Researcher: The target is a DUF3303 domain-containing protein from a Dehalococcoidia bacterium.

Target sequence: MRTLVTFSLGTEASNRALRDGSLPKLMEAFMRDYKPEAAYFFTSDSGERGGLFVVDLADPSVAVQVAEFFWLMAVDAHVTLRPAINLDDLRMGLERVLQ

Starting binder sequence: SAIDIEEDDLDWEPLMDFLVAAFEHDGKYYAAVSDGKNILEQLPMEKEEDGSYTAPFMVFVDEKFYAKEAILKDGKLEVEKLKQ

Predicted structure:
């Protein structure tokens, strides 16, 4: 299922992870393991280092792996996962509702 | 929260496919990172014992992450490579 993963990282903790070289390696591991179709990085609504990934999760159990990836980074991460509905998904869903 | 800043008022330094600048807001210093169209990040800087200000950040280029340190010293912004 196509999933929007949105995250933010605690500033001080992620500063340490950048300075010791662990954060870029962890982000590259995420990219390698989940191969997101989109990745964007920006300051979160809370003013912290953040971004989003659009990933295809094979089943609901993979959502646990994704959430734990961010939490186990130990950078005070906040993560949300939700369906990423494209235009075709929206059309198909509305067609069933309107029938 | 993102700080509302005028992009034309900043002294942008090129970095790979990005631009980096430092700015002051309410007595604090920040590093701004832009892709040339949008300000993507505004990173609070830490004051060092020598009076410089620093903020680490990373950029994503060609499927790789590059860690950098923005360093503001004597009114001049420089960017240094971090471990990789």
């Amino acid at each position: 299922m196509r999933t929007l993963v949105t995250f933010s990282l605690g500033t001080e903790a992620s500063n340490r992870a950048l300075r010791d070289g662990s954060l870029p390696k962890l982000m590259e591991a995420f990219m390698r393991d989940y191969k997101p179709e989109a990745a964007y990085f920006f300051t979160s609504d809370s003013g912290e280092r953040g971004g989003l990934f659009v990933v295809d999760l094979a089943d609901p159990s993979v959502a646990v792996q994704v959430a734990e990836f961010f939490w186990l980074m130990a950078v005070d991460a906040h993560v949300t996962l939700r369906p990423a509905i494209n235009l075709d998904d929206l059309r198909m869903g509305l067609e069933r509702v309107l029938q | 929260s993102a700080i509302d800043i005028e992009e034309d008022d900043l002294d942008w330094e090129p970095l790979m496919d990005f631009l980096v600048a430092a700015f002051e807001h309410d007595g604090k210093y920040y590093a701004a990172v832009s892709d040339g169209k949008n300000i993507l990040e505004q990173l609070p800087m830490e004051k060092e014992e020598d009076g410089s200000y620093t903020a680490p950040f990373m950029v994503f280029v060609d499927e790789k992450f590059y860690a950098k340190e923005a360093i503001l010293k004597d009114g001049k912004l420089e960017v240094e490579k971090l471990k990789q």

All structures and outcomes here are model predictions, untested by experiment.

In the first trial, the binder's leucine 40 goes to isoleucine, phenylalanine 65 to valine and leucine 82 to valine. What happens?

Modeller: Computed binding goes down. Phe65, on a binder strand, lies against the target's Pro24, Met27, Glu28, Met31 and Phe41; the smaller valine keeps only Pro24 and Glu28. Binder position 40 also loses its backbone hydrogen bond to target Thr43, while Val82 still meets target Arg19. Either loss could matter, and the starting design remains the running best.

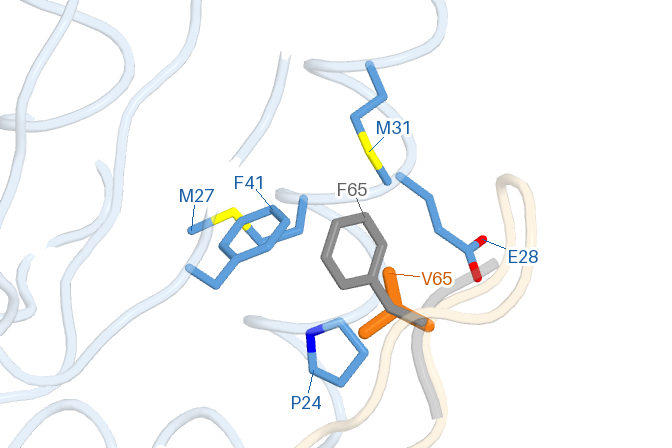
Phenylalanine 65 to valine near target Pro24, Met27, Met31 and Phe41, with the old side chain gray, the new one orange and target residues blue. Each close-up shows one of several predicted models, with close polar atoms joined by dashes; the text counts only contacts that most of the models share.

Researcher: What about alanine 67 to glutamate, on a strand, with leucine 82 to histidine, in a loop?

Modeller: The predicted effect is strongly negative, and no reliable binding arrangement emerges. Ala67 grazes the target's Leu18 and Pro24, and Leu82 rests on its Arg19. More polar replacements may suit these spots poorly.

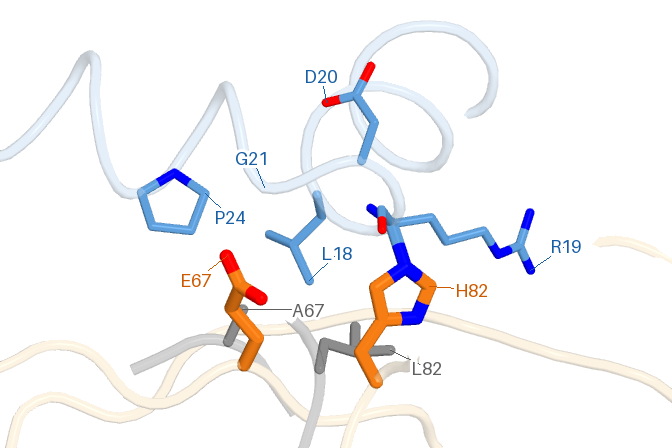
Leucine 82 to histidine and alanine 67 to glutamate, near target Leu18, Arg19 and Pro24.

Researcher: And serine 1 to methionine with glutamate 63 to methionine, both in loops?

Modeller: The modelled interface improves, making this the running best. Glu63 has no steady partner, whereas Met63 settles against target Met31, plausibly extending the hydrophobic contact. Met1 also gains a backbone hydrogen bond to target Asp45, so the credit can't be assigned.

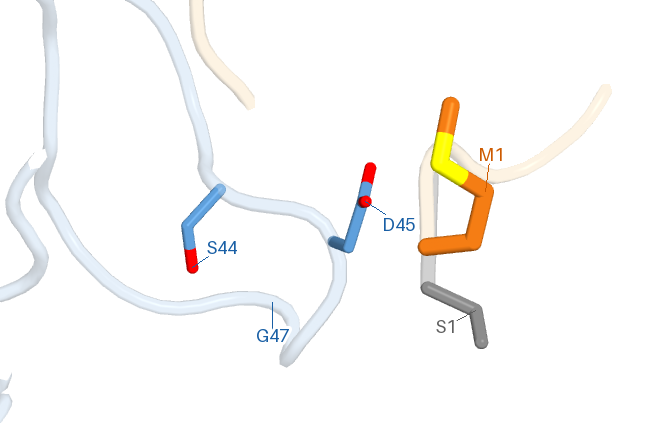
Serine 1 to methionine, near target Ser44, Asp45 and Gly47.

Researcher: From there, how does methionine 1 to serine with isoleucine 3 to valine fare?

Modeller: It comes out behind in the prediction. The binder's first residue shifts its backbone bond from target Asp45 to Ser46, and position 3 has no lasting contact either way. Elsewhere, binder Glu41 leaves target Phe42 and binder Met58 leaves target Met27, although binder Leu43 gains target Arg49. The cost may be indirect.

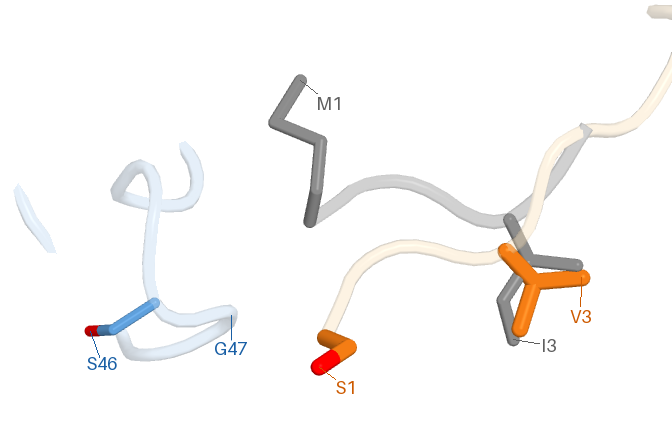
Methionine 1 to serine and isoleucine 3 to valine near target Ser46 and Gly47, with the old binder overlaid on the new pose.

Researcher: What do the loop substitutions alanine 2 to valine and lysine 83 to alanine do?

Modeller: Computed binding goes up, and both are carried forward. Val2 now brushes the target's Thr43 and Ser44, while position 83 skims its Gly21 before and after. Such light contacts don't really explain the gain.

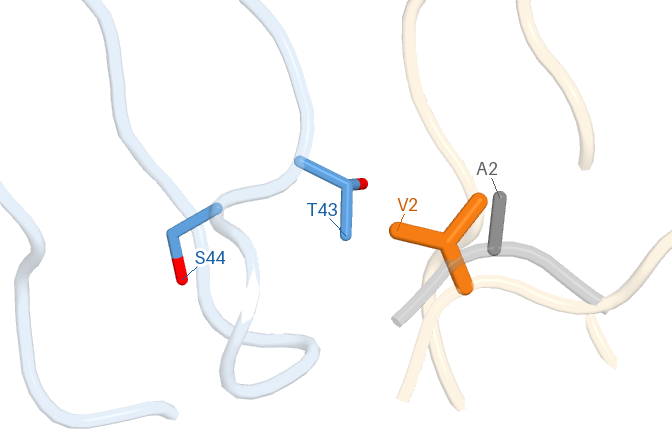
Alanine 2 to valine, near target Thr43 and Ser44.

Researcher: Next, glutamate 48 to aspartate and phenylalanine 65 to threonine?

Modeller: The modelled interface deteriorates. Thr65 adds a hydrogen bond to target Glu28 but gives up the target's Met27, Met31 and Phe41. Binder strand position 48 has no steady contact in either form, so I infer that the new bond can't replace the ring's hydrophobic packing.

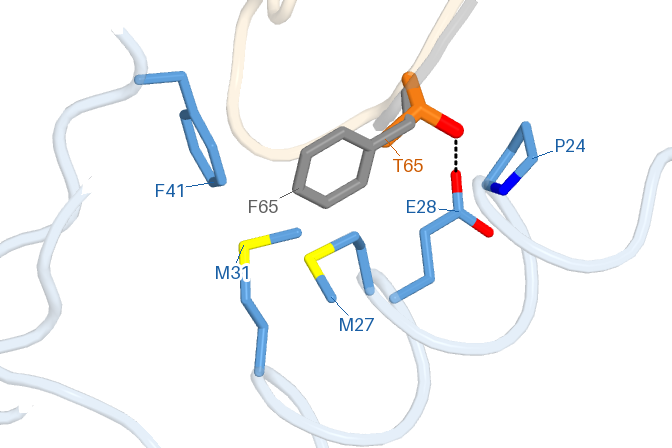
Phenylalanine 65 to threonine, near target Met27, Glu28, Met31 and Phe41.

Researcher: How about glutamate 41 to glycine and lysine 64 to tyrosine, both on strands?

Modeller: That falls far behind in the prediction, with no dependable placement of the binder. Glu41 lies against target Phe42, and Lys64 only grazes target Glu28. Glycine removes that packing and may loosen the strand, though tyrosine could contribute.

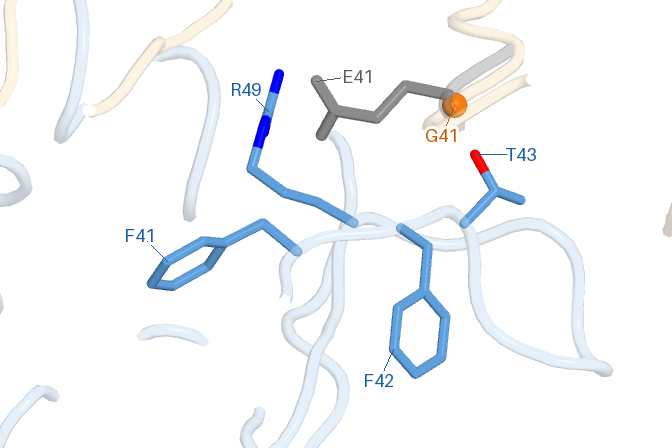
Glutamate 41 to glycine, overlaid on the earlier pose near target Phe41, Phe42, Thr43 and Arg49.

Researcher: Suppose leucine 40 to isoleucine and phenylalanine 65 to valine come without the change at 82?

Modeller: The predicted effect is negative. This time Ile40 keeps the backbone bond to target Thr43, and binder Met63 picks up target Pro36, yet Val65 again misses the target's Met27, Met31 and Phe41. That points toward the lost ring.

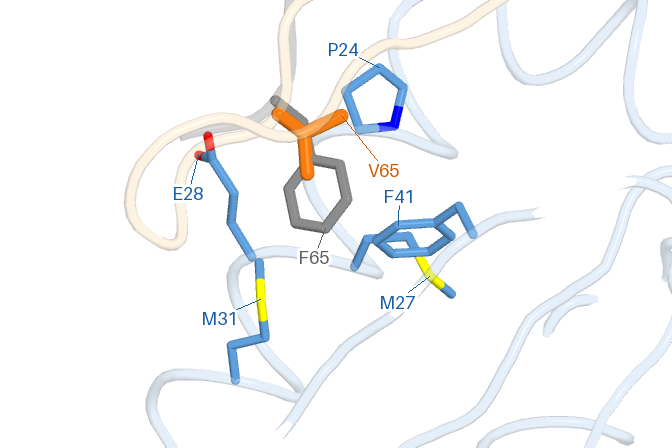
Phenylalanine 65 to valine, near target Pro24, Met27, Met31 and Phe41.

Researcher: What follows from glutamate 41 to glutamine with leucine 82 to arginine?

Modeller: Computed binding goes down sharply, and the model can't settle on a complex. Glutamine keeps the size of the side chain against target Phe42 but drops its charge, while arginine puts a positive charge beside target Arg19. Both may be unwelcome near the target's arginines.

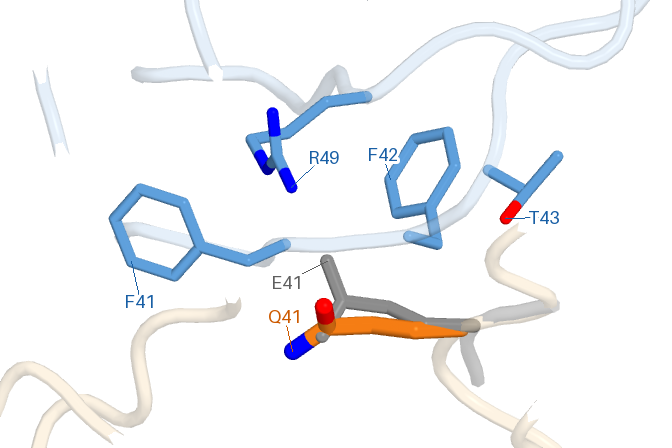
Glutamate 41 to glutamine, overlaid on the earlier pose near target Phe42 and Arg49.

Researcher: And glutamine 42 to tyrosine with leucine 82 to phenylalanine?

Modeller: The modelled interface deteriorates badly, leaving no trustworthy arrangement. Gln42, on a binder strand, makes a backbone hydrogen bond with target Thr43, and Leu82 contacts target Arg19. A bulky ring might crowd either spot.

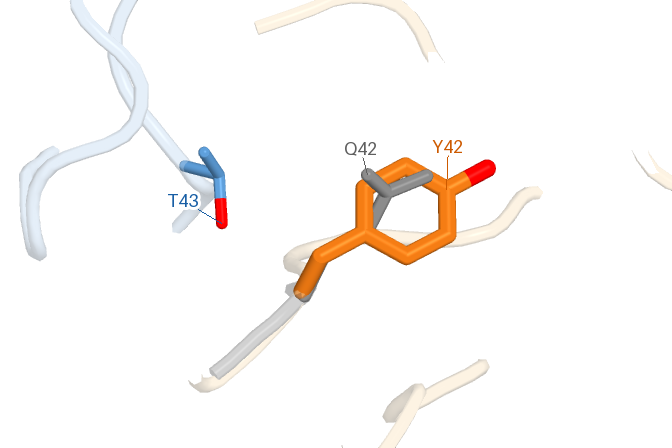
Glutamine 42 to tyrosine, overlaid on the earlier pose near target Thr43.

Researcher: What about glutamate 41 to leucine with phenylalanine 65 to tryptophan?

Modeller: The predicted effect is heavily negative, and the binder's position becomes uncertain. Tryptophan may be too large for the target patch that holds Phe65, but replacing Glu41 beside target Phe42 could equally be responsible.

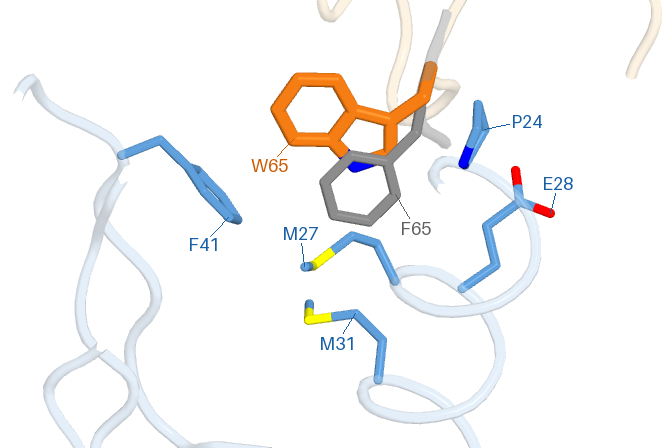
Phenylalanine 65 to tryptophan, near target Met27, Met31 and Phe41.

Researcher: Then phenylalanine 65 to glutamate and glutamine 84 to proline?

Modeller: The pair comes out far behind, with no credible complex predicted. Glutamate would bring a negative charge onto a hydrophobic patch and next to target Glu28. That seems likelier to hurt than changing the binder's terminal Gln84, which only skims the target's Gly21, Pro24 and Lys25.

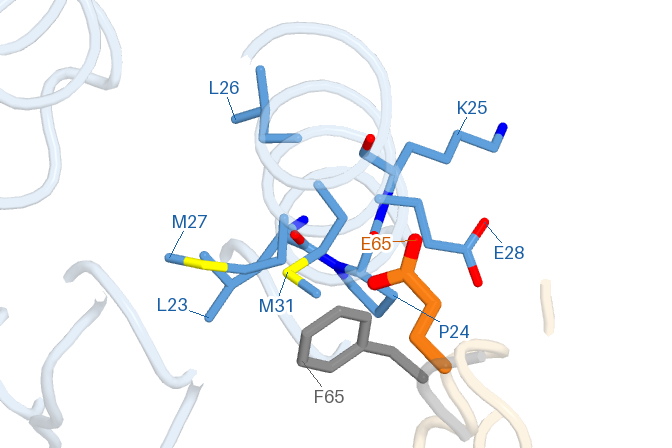
Phenylalanine 65 to glutamate, overlaid on the earlier pose near target Met27, Glu28 and Met31.

Researcher: How do methionine 1 to glutamine, leucine 40 to isoleucine and leucine 43 to isoleucine compare?

Modeller: Computed binding is about level, so the running best stays. Gln1 keeps the backbone bond that Met1 now makes to target Ser46. Ile40 keeps its bond to target Thr43 and adds packing on target Phe41 and Phe42. Ile43 leans on target Arg49, with which binder Glu41 forms a salt bridge, and binder Val2 reaches target Asp45.

Lost contacts from the binder to the target's Phe42, Arg19 and Leu23, made by Glu41, Thr54 and Met58 respectively, may offset this. Ile40 looks tolerable, which further implicates Val65 in the earlier trials.

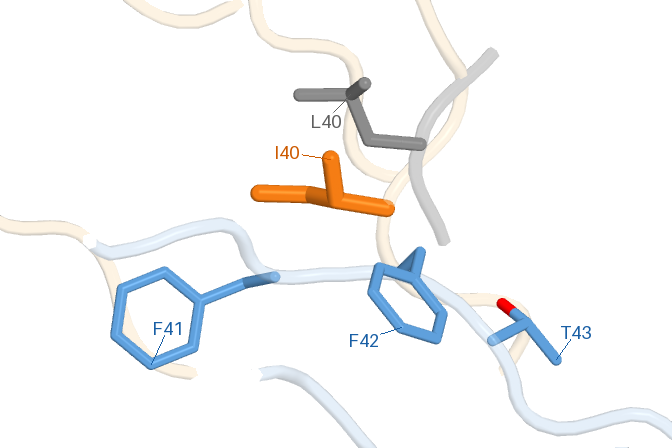
Leucine 40 to isoleucine, near target Phe41, Phe42 and Thr43.

Researcher: And methionine 58 to leucine, glutamate 69 to aspartate and leucine 82 to phenylalanine?

Modeller: Computed binding goes down steeply, without a reliable placement. On the binder's strands, Met58 nestles against target Leu18 and Leu23, and Glu69 forms a salt bridge with target Arg19. Branched leucine may fit less well, shorter aspartate may not reach, and Phe82 may crowd that arginine.

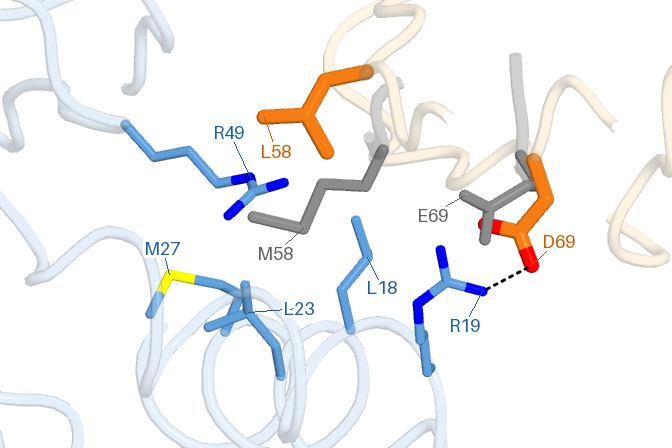
Methionine 58 to leucine and glutamate 69 to aspartate, near target Leu18, Arg19 and Leu23.

Researcher: What comes of valine 2 to tyrosine, proline 56 to threonine and glutamine 84 to tyrosine?

Modeller: The modelled interface deteriorates greatly, and no convincing complex remains. Pro56, on a binder strand, sits against the target's Asn15, Leu18 and Arg19, with a backbone hydrogen bond to its Arg49. Losing that compact, rigid ring is a plausible cause, since the tyrosines replace only glancing contacts.

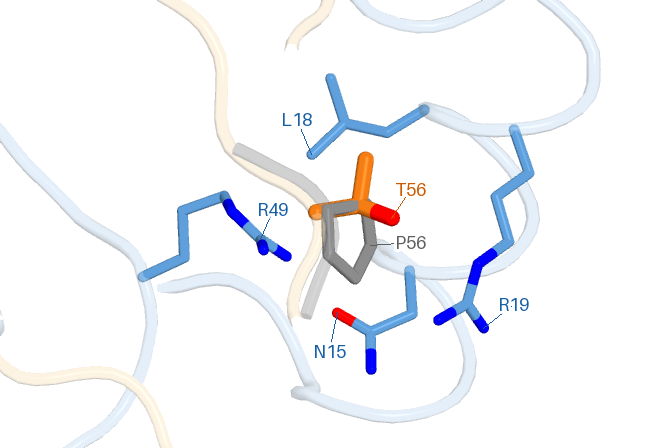
Proline 56 to threonine, overlaid on the earlier pose near target Asn15, Leu18, Arg19 and Arg49.

Researcher: What about methionine 1 to serine, glutamate 13 to isoleucine and lysine 68 to tyrosine?

Modeller: This comes out ahead in the prediction and becomes the running best. The contacts don't explain why: Ser1 loses the backbone bond to target Ser46, and strand positions 13 and 68 have no steady target partner before or after. Isoleucine and tyrosine both favor strands, so they might steady the binder's fold.

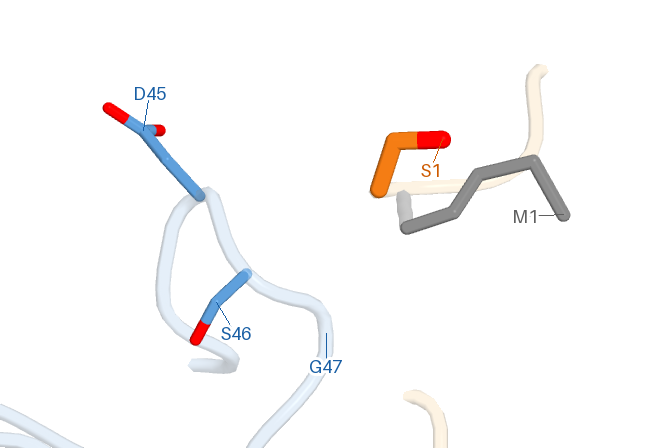
Methionine 1 to serine, near target Asp45, Ser46 and Gly47.

Researcher: And phenylalanine 18 to tyrosine with valine 79 to isoleucine?

Modeller: The predicted effect is roughly neutral, and neither is kept. These are conservative changes at strand positions with no steady target contact, although binder Met58 does pick up target Pro24.

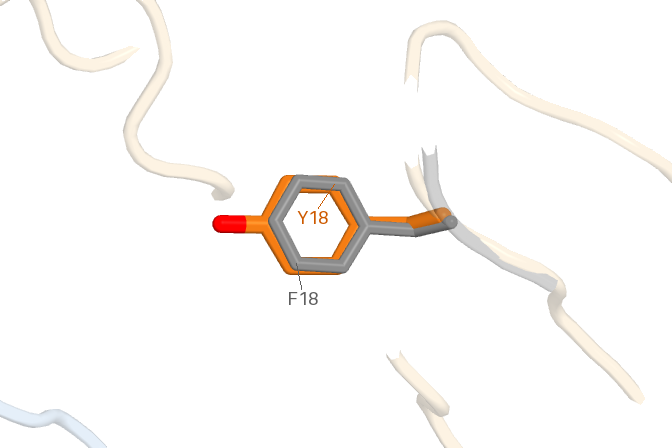
Phenylalanine 18 to tyrosine, with no target residue close enough to be drawn.

Researcher: How does leucine 40 to glutamate with phenylalanine 65 to aspartate fare?

Modeller: Computed binding goes down drastically, and the binder finds no well-defined position. Asp65 would swap the ring's packing for a charge near target Glu28, and Glu40 would put another charge where Leu40 bonds through its backbone to target Thr43. Either could be costly.

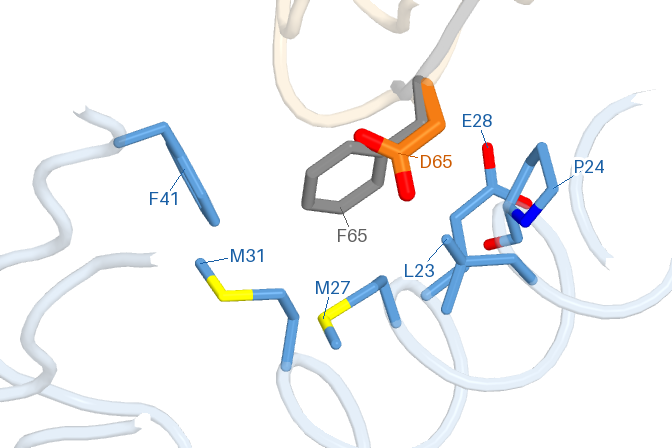
Phenylalanine 65 to aspartate, overlaid on the earlier pose near target Met27, Glu28, Met31 and Phe41.

Researcher: Which design is best overall?

Modeller: The one that differs from the start by alanine 2 to valine, glutamate 13 to isoleucine, glutamate 63 to methionine, lysine 68 to tyrosine and lysine 83 to alanine. It comes out far ahead of the start in the prediction, with a confidently modelled interface.

Its sequence is: SVIDIEEDDLDWIPLMDFLVAAFEHDGKYYAAVSDGKNILEQLPMEKEEDGSYTAPFMVFVDMKFYAYEAILKDGKLEVEKLAQ

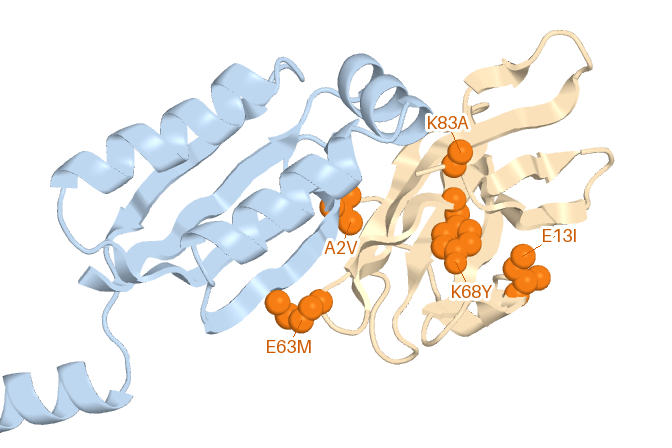
The whole final complex, with the target pale blue, the binder pale orange and side chains that differ from the start as orange spheres.

Researcher: So what does this target want from a binder?

Modeller: The predictions favor hydrophobic cover for the target's Leu18, Leu23, Pro24, Met27, Met31 and Phe41, supplied by the binder's Pro56, Met58, Phe60, Met63 and Phe65. Phenylalanine at 65 has the best support, as every variant replacing it falls behind.

Around target Arg19, they favor the binder's acidic Glu46 and Glu69 for salt bridges, Thr54 for a hydrogen bond and a medium aliphatic Leu82. Along the target's strand, they favor keeping backbone bonds from binder Leu40 and Gln42 to Thr43, with binder Glu41 against target Phe42.

They argue against smaller or charged residues at binder position 65, replacing Glu41 or Pro56, and rings or positive charge at 82. Every trial combines substitutions, so these individual preferences remain inferences.